Student: Which surface does this binder cover? The target is a TonB family protein from Hymenobacter: MKHCSGCRYPVYKDGGVEGMLWAIGKNVRFPEHLQKDGKVFVQFTINEQGQVRNAVVKQGFRPDADSAAVRAVRLLGEFTPALDAQGRPIAVRQTVPVTFSLQ
The starting design is a 70-residue minibinder: SKKRELERYFREALRAFRRNRGLLERYQQFQPAGPDDDEDEEYEERARRILAELTDVLSRFFRGWNRLQQ

Predicted complex (target, then binder):
């Protein structure tokens, strides 16, 4: 996208990046007995229909936190799809960090 | 009180979103789905750090929120 003049990036329909992060945080369930801070990086695809697909752990922290982060991303609503320079919908990947802090 | 502490995290998150809105919107300008390649790693890393900070503030808020429901 940054090398594609005239392309459009995907936008989360319910409030953009802010709304997306809020929805993730609202739906993430903290693991029990958290003993240290950590982050889970979840990679996912926004398809040509603006739907979230293929959410996977790109960089994990611990299995229960990893599962919680992936689940929270899978619960996201729709995006406006990305468009190429000809205005056609295209699938794109995003990566979002999900942080688990003790404090 | 726990309610007052949660309100502080919420307000902090809102200010941080507004302060970083331009960077975060540009971060959504990813390459099309496909093989990873030569992205601008400095830009992505900077955006990831900001997102991590914001998700940290939000996670503190929602962790407190979830505890109040139990």
């Amino acid at each position: 996208m940054k090398h594609c003049s005239g392309c459009r990036y995907p936008v989360y329909k319910d409030g953009g990046v802010e709304g997306m992060l809020w929805a993730i945080g609202k739906n993430v369930r903290f693991p029990e007995h958290l003993q240290k801070d950590g982050k889970v990086f979840v990679q996912f695809t926004i398809n040509e229909q603006g739907q979230v697909r293929n959410a996977v752990v790109k960089q994990g922290f611990r299995p229960d936190a990893d599962s919680a982060a992936v689940r929270a991303v899978r619960l996201l609503g729709e995006f406006t799809p990305a468009l190429d320079a000809q205005g056609r919908p295209i699938a794109v990947r995003q990566t979002v960090p999900v942080t688990f802090s003790l404090q | 009180s726990k309610k007052r502490e949660l309100e502080r995290y919420f307000r902090e998150a809102l200010r941080a979103f507004r302060r970083n809105r331009g960077l975060l919107e540009r971060y959504q300008q990813f390459q099309p789905a496909g093989p990873d390649d030569d992205e601008d790693e400095e830009y992505e890393e900077r955006a990831r750090r900001i997102l991590a900070e914001l998700t940290d503030v939000l996670s503190r808020f929602f962790r407190g929120w979830n505890r109040l429901q139990q």

Tutor: It covers a helix bearing the target's Val17, Leu21 and Trp22, and the neighbouring strands around Phe41 and Pro97. The binder meets these with two helices joined by a loop. All structures and binding changes here are computed, with no confirmation by measurement.

Student: Does G34V bind more tightly or more loosely than the starting design?

Tutor: More loosely, by prediction. The binder's Gly34 lies in the loop without a lasting target contact, and the variant has no reliable pose. Valine may restrict a backbone that needs glycine's freedom.

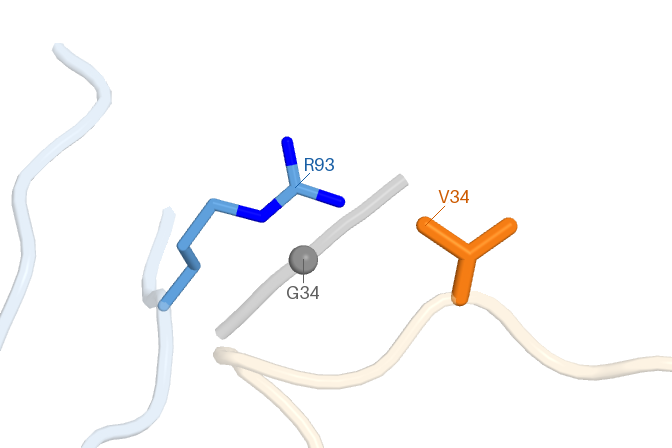
G34V near the target's Arg93, with the variant laid onto the earlier pose: old side chain gray, new one orange, target residues blue. Here and below, any dashes link polar atoms that lie close in one sampled model; some don't hold up in repeat predictions, and the text doesn't count them.

Student: Should I expect Y9V+Q69L to boost binding?

Tutor: No, expect a decline. The binder's Tyr9, in the first helix, and Gln69, in the second, have no steady hold on the target. The variant cannot be placed confidently, and contacts do not explain the loss.

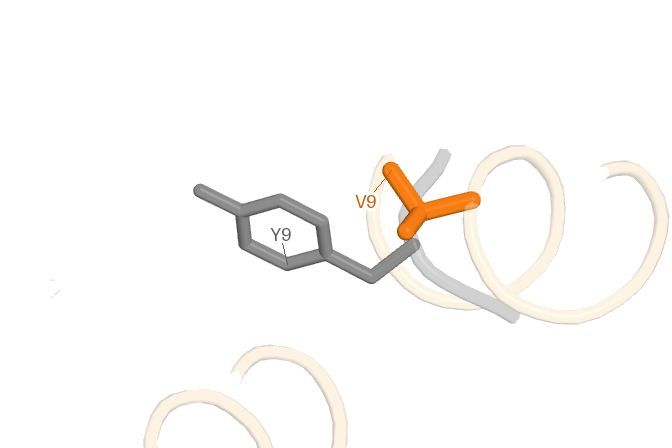
Y9V, with no target residue close enough to draw.

Student: Would F17E+A52Y outcompete the incumbent, our best design so far?

Tutor: No, it is predicted to lose heavily, with no dependable pose. The binder's Phe17, in the first helix, rests against the target's Glu18 and Leu21, so glutamate would bring like charges together and remove a hydrophobic contact. In the second helix, tyrosine may crowd Ala52's place against the target's Lys39 and Pro97. Either could be responsible.

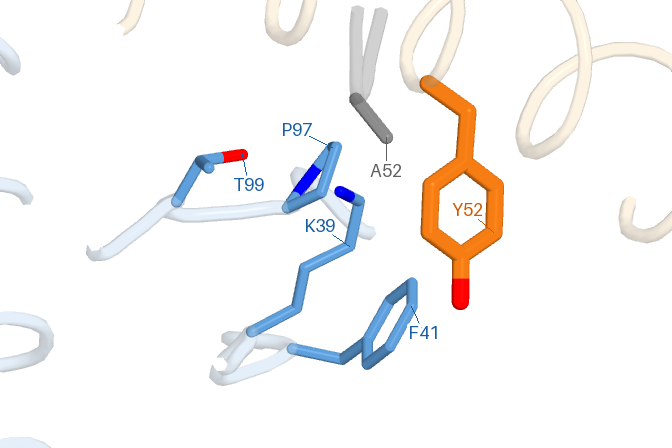
A52Y with the target's Lys39, Phe41, Pro97 and Thr99.

Student: Is D38E+R48A predicted to be the better binder?

Tutor: Yes, predicted better, and it becomes the incumbent. Binder loop position 38 has no stable contact either way. In the second helix, Arg48 lay against the target's Phe41; alanine touches both Phe41 and Thr95. The pose shifts, bringing the binder's Ala13 onto the target's Trp22 while giving up hydrogen bonds to its Pro97 and Thr99. A smaller side chain may let the helix settle closer, though neither substitution is tested alone.

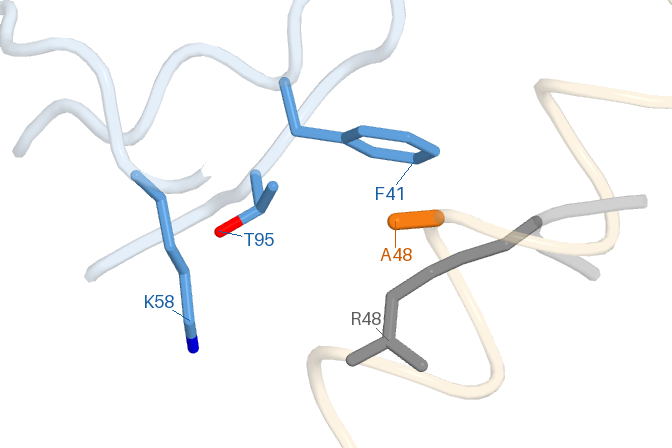
R48A with the target's Phe41, Lys58 and Thr95.

Student: Characterise the effect of P35I+T55M+F62H.

Tutor: Favourable: predicted binding improves, and all three are carried forward. In the binder's loop, Ile35 grazes the target's Val92, where proline had no steady contact. In the second helix, Met55 trades threonine's hydrogen bond to the target's Thr99 for packing against its Leu21, Ile24 and Pro97, a hydrophobic patch suited to a flexible, nonpolar side chain. His62 keeps phenylalanine's contacts with the target's Trp22 and Gly25 and adds a hydrogen bond to the Trp22 backbone. The credit cannot be divided.

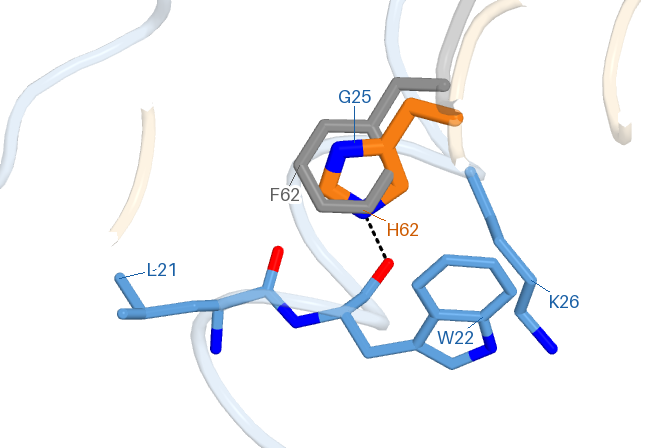
F62H with the target's Leu21, Trp22, Gly25 and Lys26.

Student: Would you expect P32A to loosen the binder's hold?

Tutor: No, the predicted hold is about unchanged, so the incumbent stays. The binder's loop residue Pro32 sits against the target's Val92, while alanine only brushes the target's Tyr9. The proline's packing seems dispensable.

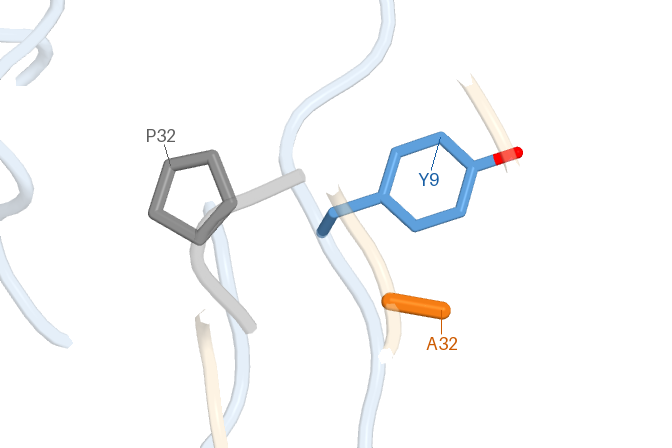
P32A near the target's Tyr9, with the old binder laid onto the new pose.

Student: Does F61A bind more tightly or more loosely than the incumbent?

Tutor: Far more tightly, by prediction, and it takes over. Binder position 61, in the second helix, touches the target's Trp22 as either residue. Elsewhere, the binder's Leu24 regains the target's Glu18, while its Met55 loses the target's Ile24. These changes hardly explain so large a gain. Perhaps phenylalanine crowds the bulky tryptophan and alanine leaves it room.

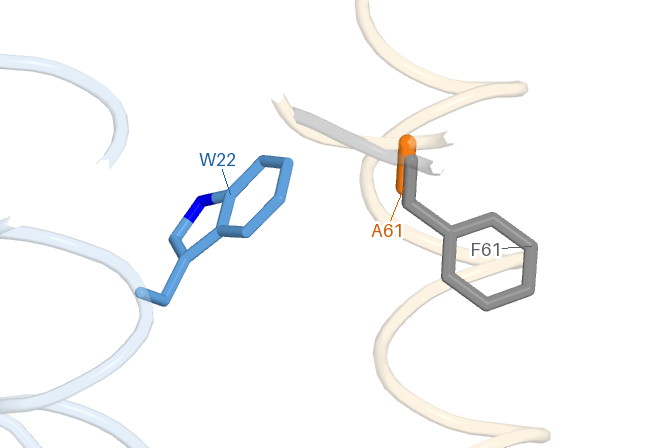
F61A with the target's Trp22.

Student: Should I expect Q28N+Q31P+P32A to boost binding?

Tutor: No, expect little change; the incumbent stays. At the end of the binder's first helix, Gln28 only skims the target, whereas Asn28 forms a backbone hydrogen bond with the target's Tyr9. In the loop, Pro31 leans on the target's His3, which glutamine just brushed. Ala32 keeps the target's Val92 but loses proline's current contacts with its Tyr9 and Pro10. The exchanges may simply cancel.

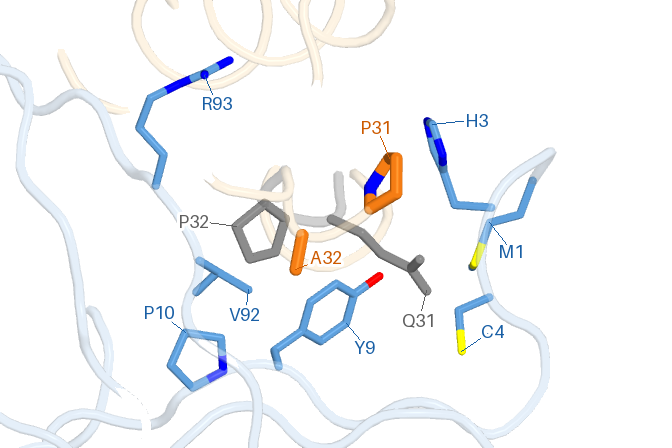
P32A and Q31P with target residues including His3, Tyr9, Pro10 and Val92.

Student: Would P32A+E39N+A52D outcompete the incumbent?

Tutor: Plausibly not; they look evenly matched in the prediction, so nothing is kept. The binder's Asp52 gains a salt bridge to the target's Lys39 but loses alanine's contact with its Phe41. In the loop, Asn39 gives up glutamate's salt bridge to the target's Lys58, and Ala32 loses touch. One charge pair replaces another, with no evident benefit.

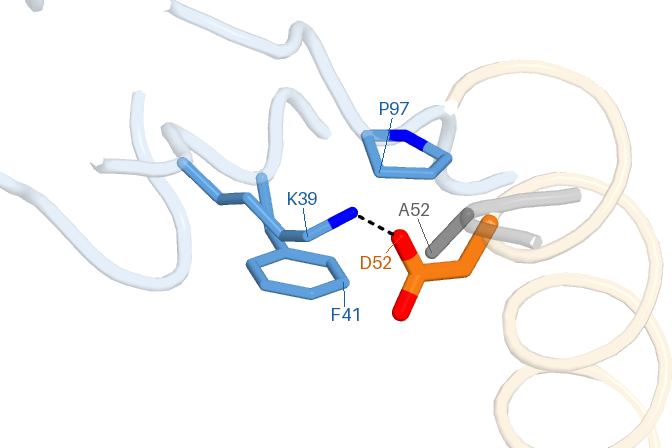
A52D with the target's Lys39, Phe41 and Pro97.

Student: Is A48L+R49F+Q70N predicted to be the better binder?

Tutor: No, predicted far worse, and its pose is uncertain. Leucine adds bulk where the binder's Ala48 meets the target's Phe41, which may push the helix away. But the neighbouring Arg49, without a steady contact, also changes, and shortening the binder's terminal Gln70 could cost its hydrogen bond to the target's Val28 backbone.

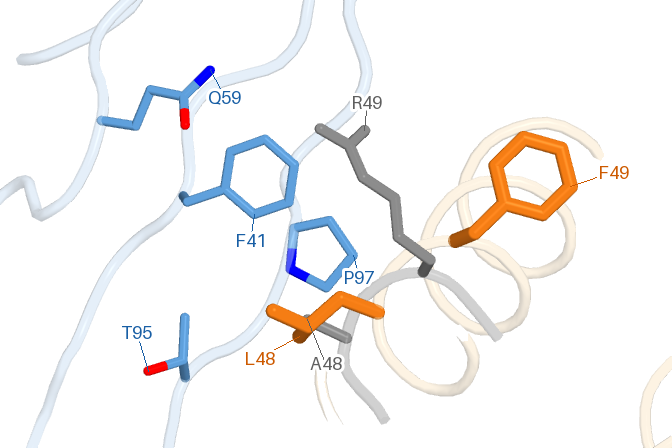
A48L and R49F with the target's Phe41, Gln59, Thr95 and Pro97.

Student: Characterise the effect of E5A+P32A.

Tutor: Neutral: predicted binding is essentially unaltered, and the incumbent stays. Binder position 5, early in the first helix, stays clear of the target. Ala32 again loses proline's contacts, and the binder's Ile35 slips off the target's Ala91, suggesting that this loop packing contributes little.

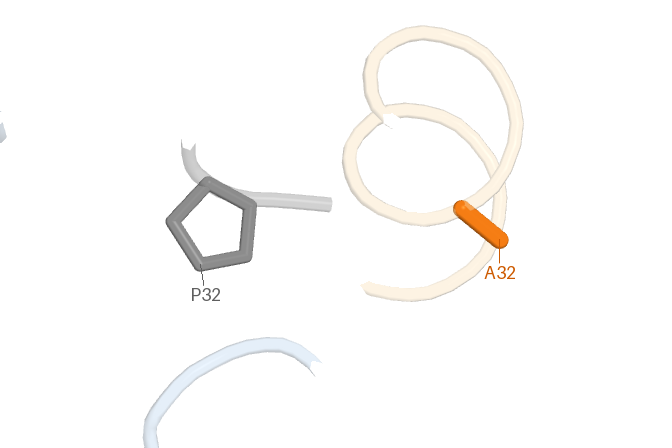
P32A, with the old binder laid onto the new pose and no target residue close enough to draw.

Student: Would you expect L51V+R60W to loosen the hold?

Tutor: Yes, the predicted hold loosens greatly, and no trustworthy pose emerges. Both lie in the binder's second helix. Leu51 reaches the target's Leu21, Val96 and Pro97, bridging helix and strand. Valine is shorter and less comfortable in a helix, so it is a reasonable suspect. Arg60 has no steady contact, but a bulky tryptophan there could also interfere.

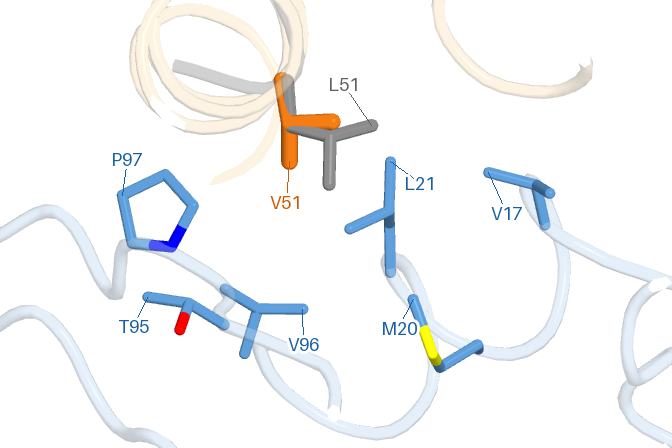
L51V with target residues including Leu21, Val96 and Pro97.

Student: Does G34S+R49Y+L54A bind more tightly or more loosely?

Tutor: Far more loosely, by prediction. In the second helix, the binder's Leu54 packs against the target's Leu21, which alanine scarcely reaches. Tyr49 adds only a glancing contact with the target's Phe41, and Ser34 loses glycine's faint touch on the target's Ala91, Val92 and Arg93. Uncovering Leu21 could explain the loss, though Gly34 and Arg49 are also replaced in earlier losing variants.

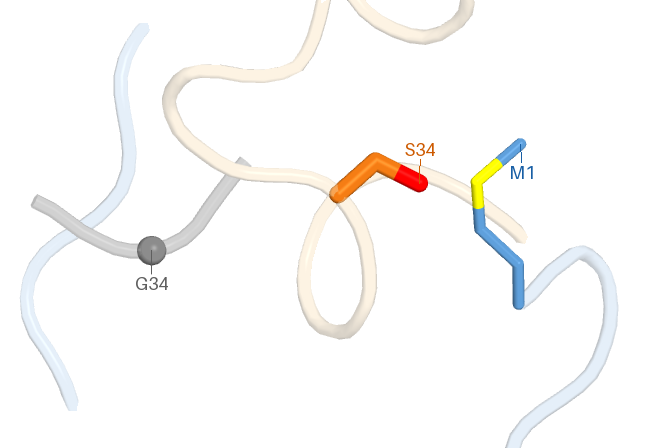
G34S near the target's Met1, with the old binder laid onto the new pose.

Student: Should I expect Y27M+A48T+H62W to boost binding?

Tutor: No, expect a steep decline. The binder's Trp62 adds packing on the target's Lys26 but loses histidine's hydrogen bonds to the target's backbone at Leu21 and Trp22. In the first helix, Met27 loses tyrosine's contact with the target's Val17. Thr48 still meets the target's Phe41, but the salt bridge from the binder's Glu44 to the target's Arg93 disappears. Any of these could matter.

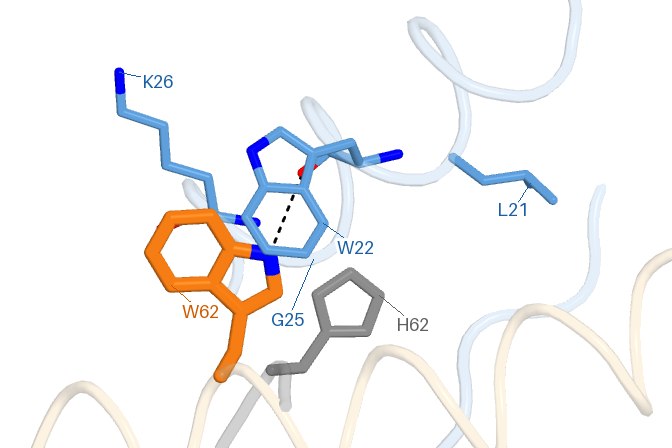
H62W with the target's Leu21, Trp22, Gly25 and Lys26.

Student: Would L24V+Y27W outcompete the incumbent?

Tutor: Plausibly not; the predictions are about level, and the incumbent stays. In the binder's first helix, Val24 keeps the target's Val17 but loses its Glu18. Trp27 preserves tyrosine's contact with Val17 and also reaches the target's Tyr9. Another aromatic ring seems acceptable here.

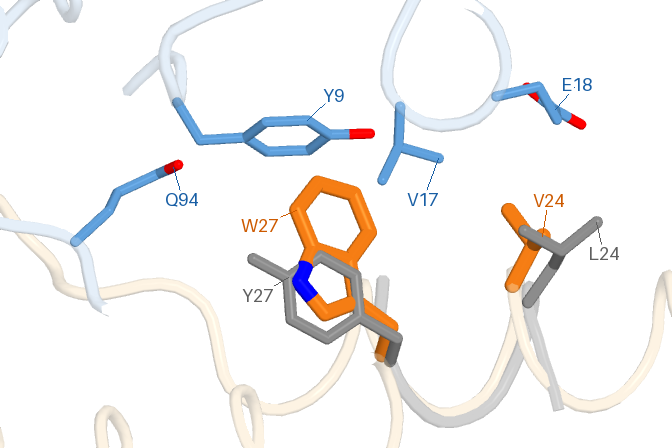
Y27W and L24V with the target's Tyr9, Val17, Glu18 and Gln94.

Student: Is L24V+A52D predicted to be the better binder?

Tutor: No, predicted comparable, so it is not kept. This time the binder's Val24 keeps the target's Glu18 and loses its Val17. Asp52 again pairs with the target's Lys39, while binder positions 48 and 52 both lose the target's Phe41. Lost packing may offset the salt bridge.

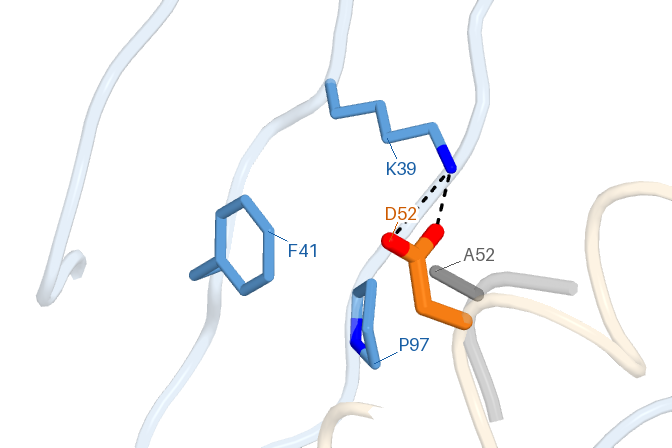
A52D with the target's Lys39, Phe41 and Pro97.

Student: Which design is best overall?

Tutor: The one carrying D38E+R48A, P35I+T55M+F62H and F61A, predicted to bind far better than the start, with a confidently modelled interface: SKKRELERYFREALRAFRRNRGLLERYQQFQPAGIDDEEDEEYEERAARILAELMDVLSRAHRGWNRLQQ

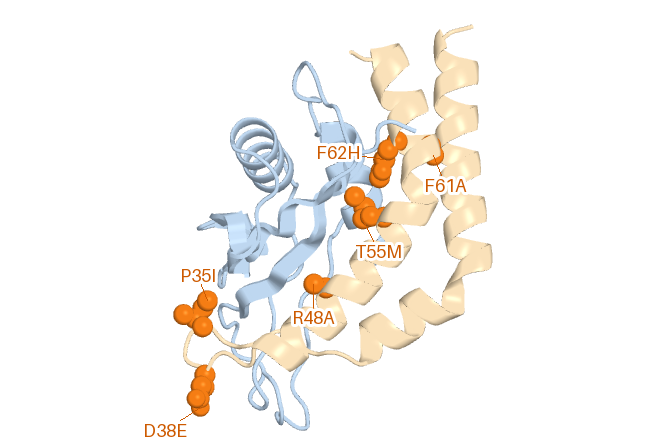
The final complex, with the target pale blue, the binder pale orange and side chains that differ from the start as orange spheres.

Student: What does this target want from a binder?

Tutor: The predictions favor hydrophobic cover for the target's Leu21, supplied by the binder's Phe17, Leu51, Leu54 and Met55, with Leu51 also reaching the strand at the target's Pro97. They favor alanine at binder position 61 against the target's Trp22, the only gain traced to a single substitution. Less certainly, they favor alanine at 48 against the target's Phe41, histidine at 62 bonding to the target's helix backbone, an aromatic at 27 and glycine at 34.

Binder positions 24 and 32 tolerate smaller residues, and aspartate at 52 brings no net predicted gain. Avoid bulk at 61 and, more tentatively, bulk at 48 or 52, charge at 17, tryptophan at 62 and shorter side chains at 51 or 54, each of which loses only alongside other substitutions.